# Shaping an antibody against a Streptomyces enoyl-CoA reductase

The target is a Streptomyces protein annotated as peroxisomal trans-2-enoyl-CoA reductase, possibly a single domain of it. Its largely helical site combines nonpolar residues, including M42, L45, V48, V86, L87 and V90, with charged ones such as R44, D47, R91 and R93.

Target sequence: MARFARREAVRLGPVGARVCSLAPGIIDTPQGRQEAAEPTSMQRLIDVTPLGRTGRSEEVAAVVAFMLSDEASFLNGIDILVDGGVLAAVRDR

Starting antibody Fv: VH: QVQLVQSGAEVKKPGASVKVSCKGSGYTFKYGYMHWVRQAPGQRLEWIGEIFPYDGETKYNQKFKGRVTLTVDISASTAYMELSSLRSEDTAVYYCAREFVYLPGKIEYIWGQGTLVTVSS VL: DVVMTQSPLSLPVTPGEPASISCRSSQSLLDSNYGNPLNWYLQKPGQSPQLLIYGVSNRSSGVPDRFSGSGSGTDFTLKISRVEAEDVGVYYCMQGSRDTNTFGQGTKVEIK

Numbering runs sequentially along each chain. Each step makes replacements in the parent, the best design so far. All structures and changes in binding are computed predictions, unconfirmed by measurement.

## Step 1: heavy-chain Y27→W/D55→Q

Q: Heavy-chain Y27 in CDR-H1 grazes target S41, and D55 in CDR-H2 forms a salt bridge with target R91. With Y27→W/D55→Q, is predicted binding tightened or loosened?

A: Loosened, by the look of it, and no reliable pose emerges. Losing the charge pair may matter, but so may the bulkier tryptophan.

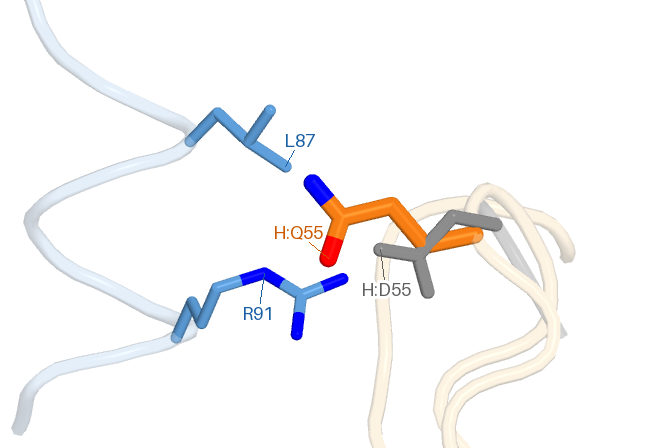
Heavy-chain D55→Q on the parent's pose near target L87 and R91, with the old side chain gray, the new orange and target residues blue. Throughout, dashed lines are the polar contacts of just the one model drawn; some don't hold up in repeat predictions, and the text doesn't count them.

## Step 2: heavy-chain Y33→F

Q: Heavy-chain Y33 in CDR-H1 lies against target R91 and R93 and hydrogen-bonds to the R91 backbone. Could Y33→F give a tighter modelled hold?

A: No, the hold stays similar, and the parent remains. Phenylalanine still meets both arginines, and heavy-chain E57 settles against R91, so the hydroxyl seems dispensable.

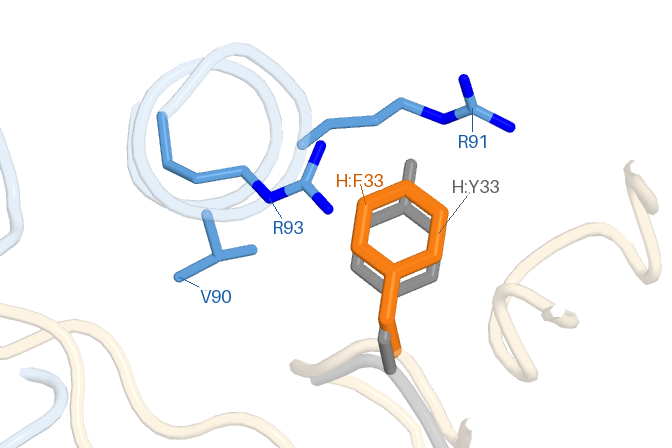
Heavy-chain Y33→F beside target V90, R91 and R93.

## Step 3: heavy-chain F52→D/D55→K

Q: In CDR-H2, heavy-chain F52 rests on target L87, V90 and R91, while heavy-chain D55 pairs with R91. Would F52→D/D55→K be expected to bind less well than the parent?

A: Yes, less well, with an uncertain pose. Burying an acid against nonpolar residues and placing lysine near arginine are both plausible costs.

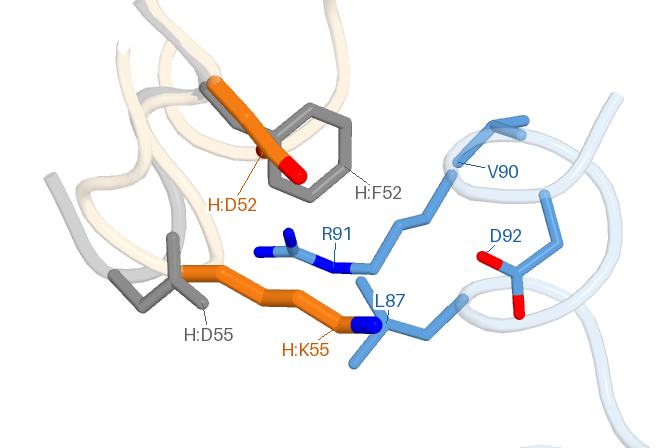
Heavy-chain F52→D/D55→K on the parent's pose, near target L87, V90 and R91.

## Step 4: heavy-chain Y31→S

Q: Heavy-chain Y31 in CDR-H1 nestles against target L45, V86 and L87. Does Y31→S affect predicted binding?

A: It seems to: binding weakens. The variant cannot be placed reliably, and serine is probably too small to cover this nonpolar patch.

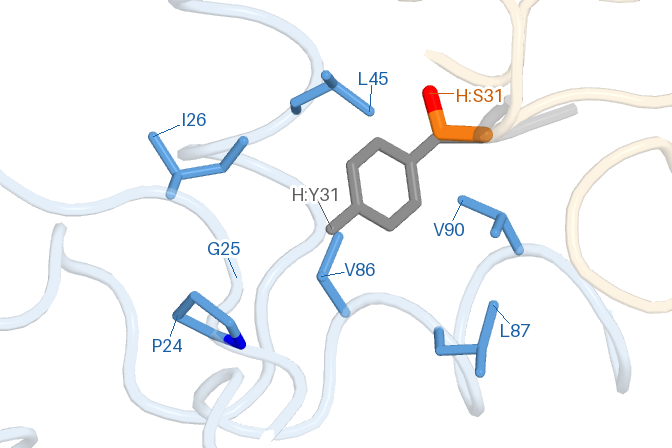
Heavy-chain Y31→S on the parent's pose, near target L45, V86 and L87.

## Step 5: heavy-chain V101→P

Q: Heavy-chain V101 in CDR-H3 touches target V90 and R93. What is the call on V101→P: keep, cut or indifferent?

A: Indifferent; computed binding is flat, so valine stays. Proline retains V90 but loses R93, while heavy-chain E108 gains a salt bridge to target R44. These changes may cancel.

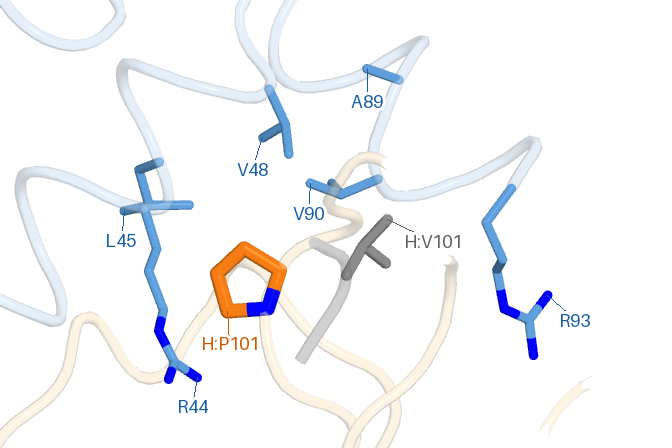
Heavy-chain V101→P with target R44, V90 and R93.

## Step 6: heavy-chain Y27→L/E108→T

Q: Heavy-chain Y27 brushes target S41, and E108 in CDR-H3 has no steady partner on the target. With Y27→L/E108→T, does modelled binding tighten or loosen?

A: It appears to loosen, leaving no dependable pose. The parent's sparse contacts here do not explain why, and neither replacement is tested alone.

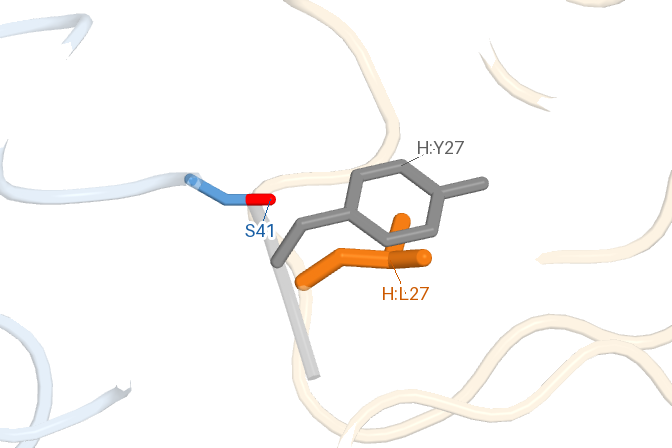
Heavy-chain Y27→L near target S41.

## Step 7: heavy-chain Y31→W

Q: Heavy-chain Y31 covers target L45, V86 and L87. Could Y31→W give a tighter predicted hold?

A: No, a looser one, with the pose unresolved. Tryptophan's larger double ring may fit poorly, suggesting that being aromatic is not enough.

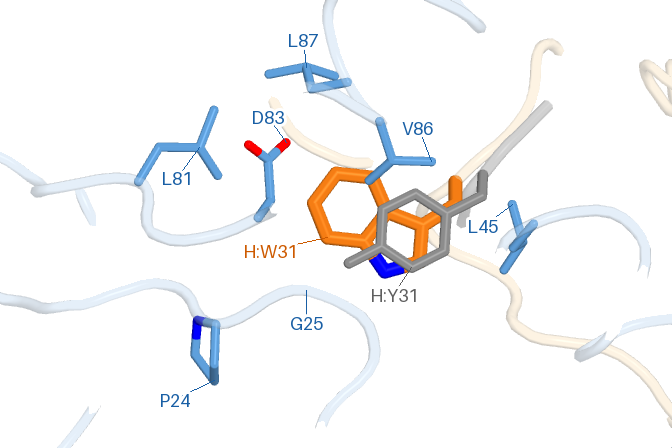
Heavy-chain Y31→W among target P24, L45, V86 and L87.

## Step 8: heavy-chain F52→T

Q: Heavy-chain F52 contacts target L87, V90 and R91. Is the F52→T variant predicted to bind less well than the parent?

A: Yes, less well, and its placement is unclear. Short, polar threonine probably cannot span the surface that the phenyl ring covers.

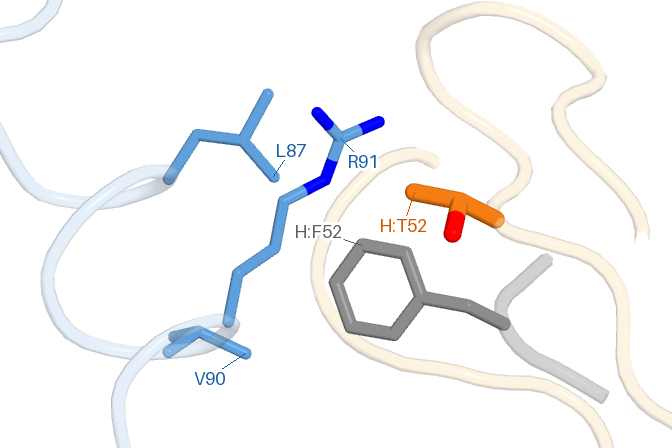
Heavy-chain F52→T beside target L87, V90 and R91.

## Step 9: heavy-chain L103→V/light-chain Y34→A

Q: Heavy-chain L103 in CDR-H3 skims target V48, and light-chain Y34 in CDR-L1 leans on target R93. Does L103→V/Y34→A affect computed binding?

A: It doesn't appear to, so the parent stands. Valine still skims V48, while alanine only just reaches R93. The light-chain ring seems to contribute little.

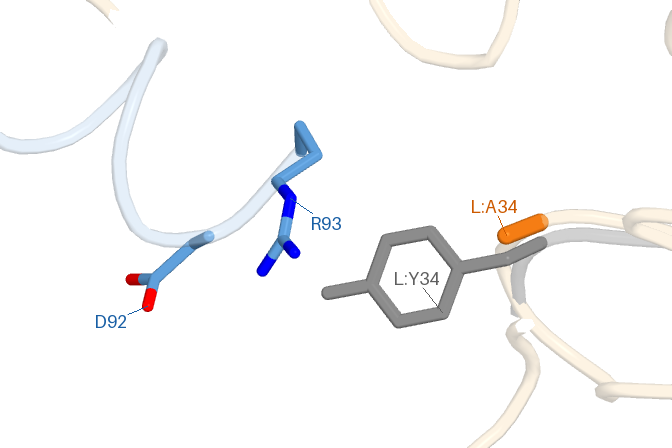
Light-chain Y34→A near target D92 and R93.

## Step 10: heavy-chain Y27→T

Q: Heavy-chain Y27 makes slight contact with target S41. Is Y27→T one to keep, cut or regard as indifferent?

A: Indifferent; predicted binding is level, and tyrosine stays. Threonine grazes target E35 and M42, and heavy-chain T28 picks up target S41. Position 27 apparently needs no ring.

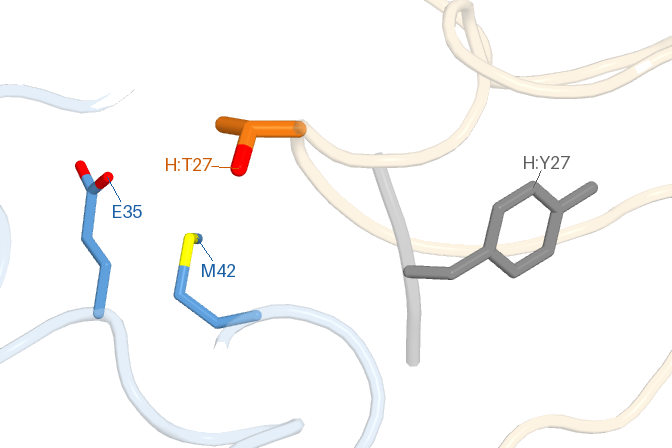
Heavy-chain Y27→T near target E35 and M42, with the parent laid onto the new pose.

## Step 11: heavy-chain T28→I

Q: Heavy-chain T28 in CDR-H1 sits against target L45. With T28→I, is predicted binding tightened or loosened?

A: Tightened, by the look of it. Isoleucine keeps L45 and adds target M42, probably because a larger hydrocarbon side chain suits these greasy neighbours better than a hydroxyl. This variant becomes the parent.

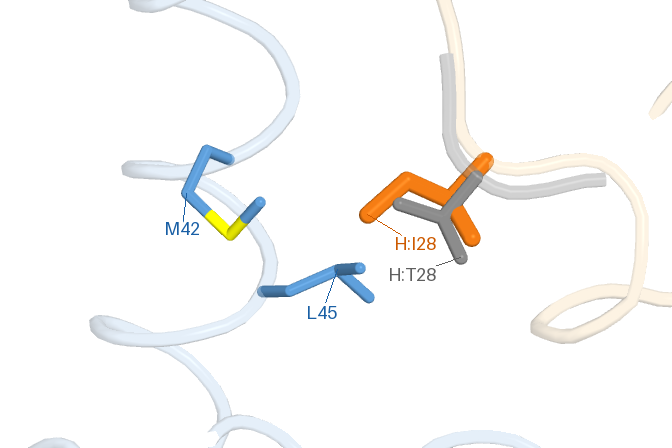
Heavy-chain T28→I beside target M42 and L45.

## Step 12: heavy-chain Y31→H

Q: Heavy-chain Y31 still lies on target L45, V86 and L87. Could Y31→H tighten the modelled hold?

A: No, the hold is far looser, with no trustworthy pose. Histidine's smaller, more polar ring likely matches the patch poorly.

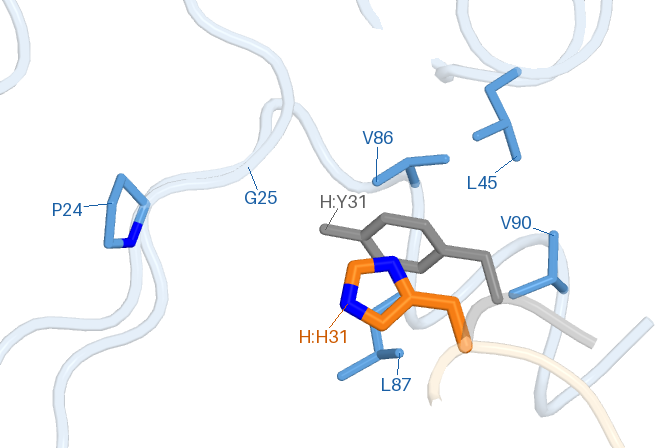
Heavy-chain Y31→H on the parent's pose, near target L45, V86 and L87.

## Step 13: heavy-chain Y31→V

Q: Heavy-chain Y31→V puts a branched hydrocarbon where tyrosine meets target L45, V86 and L87. Would it be expected to bind less well?

A: Yes, far less well, and the pose is unsettled. Nonpolar character alone seems insufficient without tyrosine's reach and flat shape.

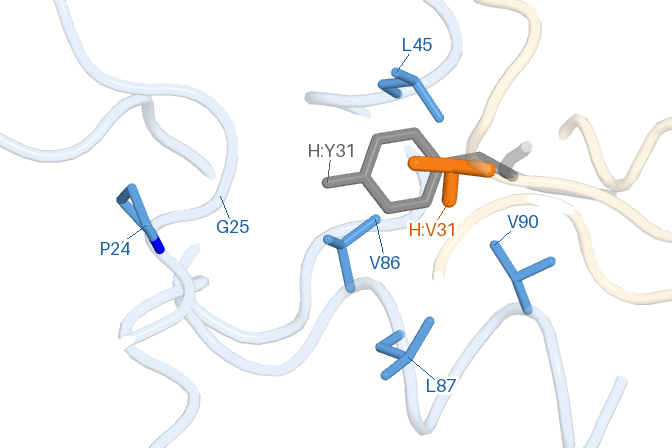
Heavy-chain Y31→V with target L45, V86 and L87.

## Step 14: heavy-chain G32→H/Y33→F

Q: In CDR-H1, heavy-chain G32 has no steady target contact, while its neighbour Y33 touches target R91 and R93 and hydrogen-bonds to the R91 backbone. Does G32→H/Y33→F affect predicted binding?

A: It seems to: binding improves, and both replacements carry forward. Histidine brushes target L45, and phenylalanine contacts only R93. Heavy-chain E50 gains a salt bridge to R93, heavy-chain E57 rests against R91, and heavy-chain G26 makes a backbone hydrogen bond with target E38. Heavy-chain V101 and I107 lose target V48 and R93, respectively.

Because Y33→F alone is neutral in step 2, the gain may come from histidine or from the pair, perhaps by resettling the loops.

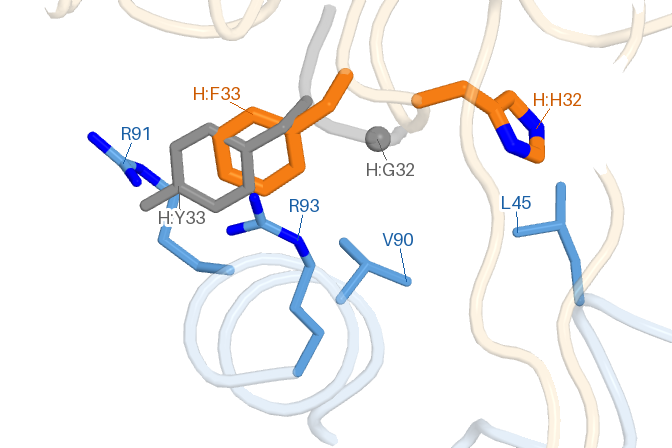
Heavy-chain G32→H/Y33→F with target L45, V90, R91 and R93.

## Step 15: heavy-chain E108→G

Q: In this parent, heavy-chain E108 forms a salt bridge with target R44. What is the call on E108→G: keep, cut or indifferent?

A: Cut; computed binding worsens. The bridge disappears, as do hydrogen bonds from heavy-chain Q1 and G26 to target E38. Heavy-chain F100 loses target L45, although heavy-chain V101 regains target V48. Lost charge and a more flexible loop may both contribute.

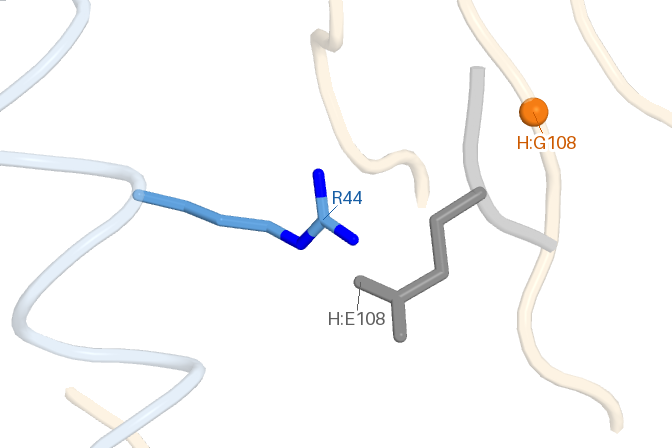
Heavy-chain E108→G near target R44.

## Step 16: heavy-chain I107→P

Q: Heavy-chain I107 in CDR-H3 now makes no lasting target contact. With I107→P, does modelled binding tighten or loosen?

A: It appears to tighten, and this variant becomes the parent. Proline also stays off the target, but heavy-chain Y102 gains contact with target D47 and V48, including a hydrogen bond to D47. Proline restricts the backbone and may hold the loop in a useful shape.

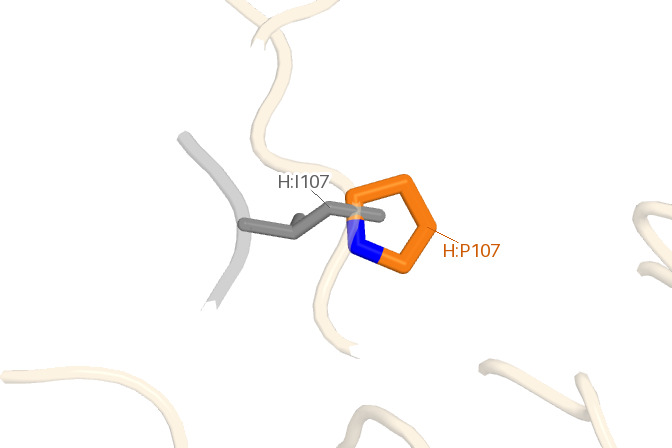
Heavy-chain I107→P, with no target residue close enough to draw.

## Step 17: heavy-chain F33→Y/F100→Y

Q: Heavy-chain F33 now touches target R91 and R93, and F100 in CDR-H3 lies across target R44, L45 and V48. Could F33→Y/F100→Y give a tighter predicted hold?

A: No, a far looser one. Heavy-chain Y33 hydrogen-bonds to R91 and R93, light-chain Y34 engages target D92 and R93, and heavy-chain H32 presses on L45. However, heavy-chain Y100 retains only R44, while heavy-chain Y31 and Y102 lose target V90 and V48, respectively. The lost nonpolar contacts probably outweigh the new hydrogen bonds, though neither replacement can be singled out.

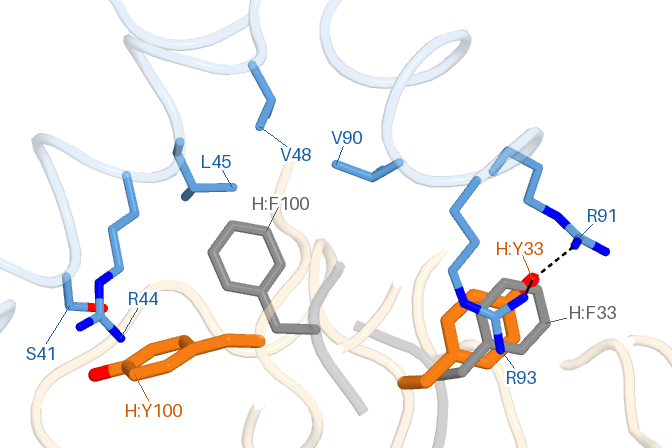
Heavy-chain F33→Y/F100→Y with target R44, L45, V48, R91 and R93.

## The resulting design

The best design comes from step 16 and carries heavy-chain T28→I/G32→H/Y33→F/I107→P. It is predicted to bind far better than the starting antibody, with moderate confidence in the modelled interface.

Final sequence: VH: QVQLVQSGAEVKKPGASVKVSCKGSGYIFKYHFMHWVRQAPGQRLEWIGEIFPYDGETKYNQKFKGRVTLTVDISASTAYMELSSLRSEDTAVYYCAREFVYLPGKPEYIWGQGTLVTVSS VL: DVVMTQSPLSLPVTPGEPASISCRSSQSLLDSNYGNPLNWYLQKPGQSPQLLIYGVSNRSSGVPDRFSGSGSGTDFTLKISRVEAEDVGVYYCMQGSRDTNTFGQGTKVEIK

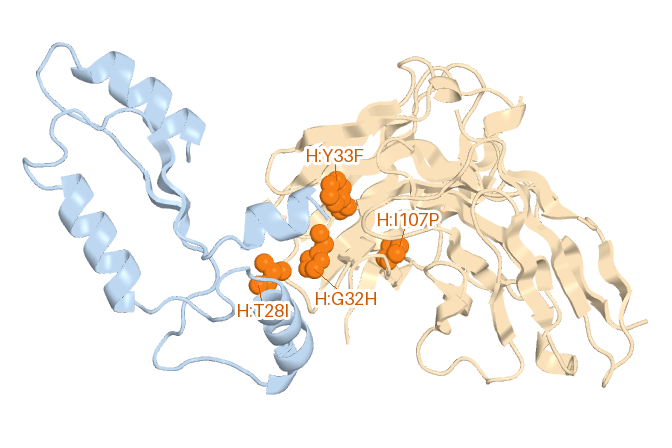
The whole final complex, with the target pale blue, the binder pale orange and side chains that differ from the start as orange spheres.

## What this target wants from a binder

The predictions favor close-fitting nonpolar contact, supplied by the heavy chain. That means tyrosine at 31 over target L45, V86, L87 and V90, phenylalanine at 52 against target L87, V90 and R91, and isoleucine at 28 beside target M42 and L45. Heavy-chain F100 and Y102 cover the region around target R44 and V48.

They also favor acids facing the target's arginines: heavy-chain D55 and E57 for R91, heavy-chain E50 and E99 for R93, and heavy-chain E108 for R44. Only E108 is tested alone. Heavy-chain P107 and the H32/F33 pair appear to help by arranging other contacts.

The predictions disfavor serine, valine, histidine or tryptophan at heavy-chain 31, a small polar residue at 52, and glycine at 108. They also caution against gaining hydrogen bonds at the expense of nonpolar contact.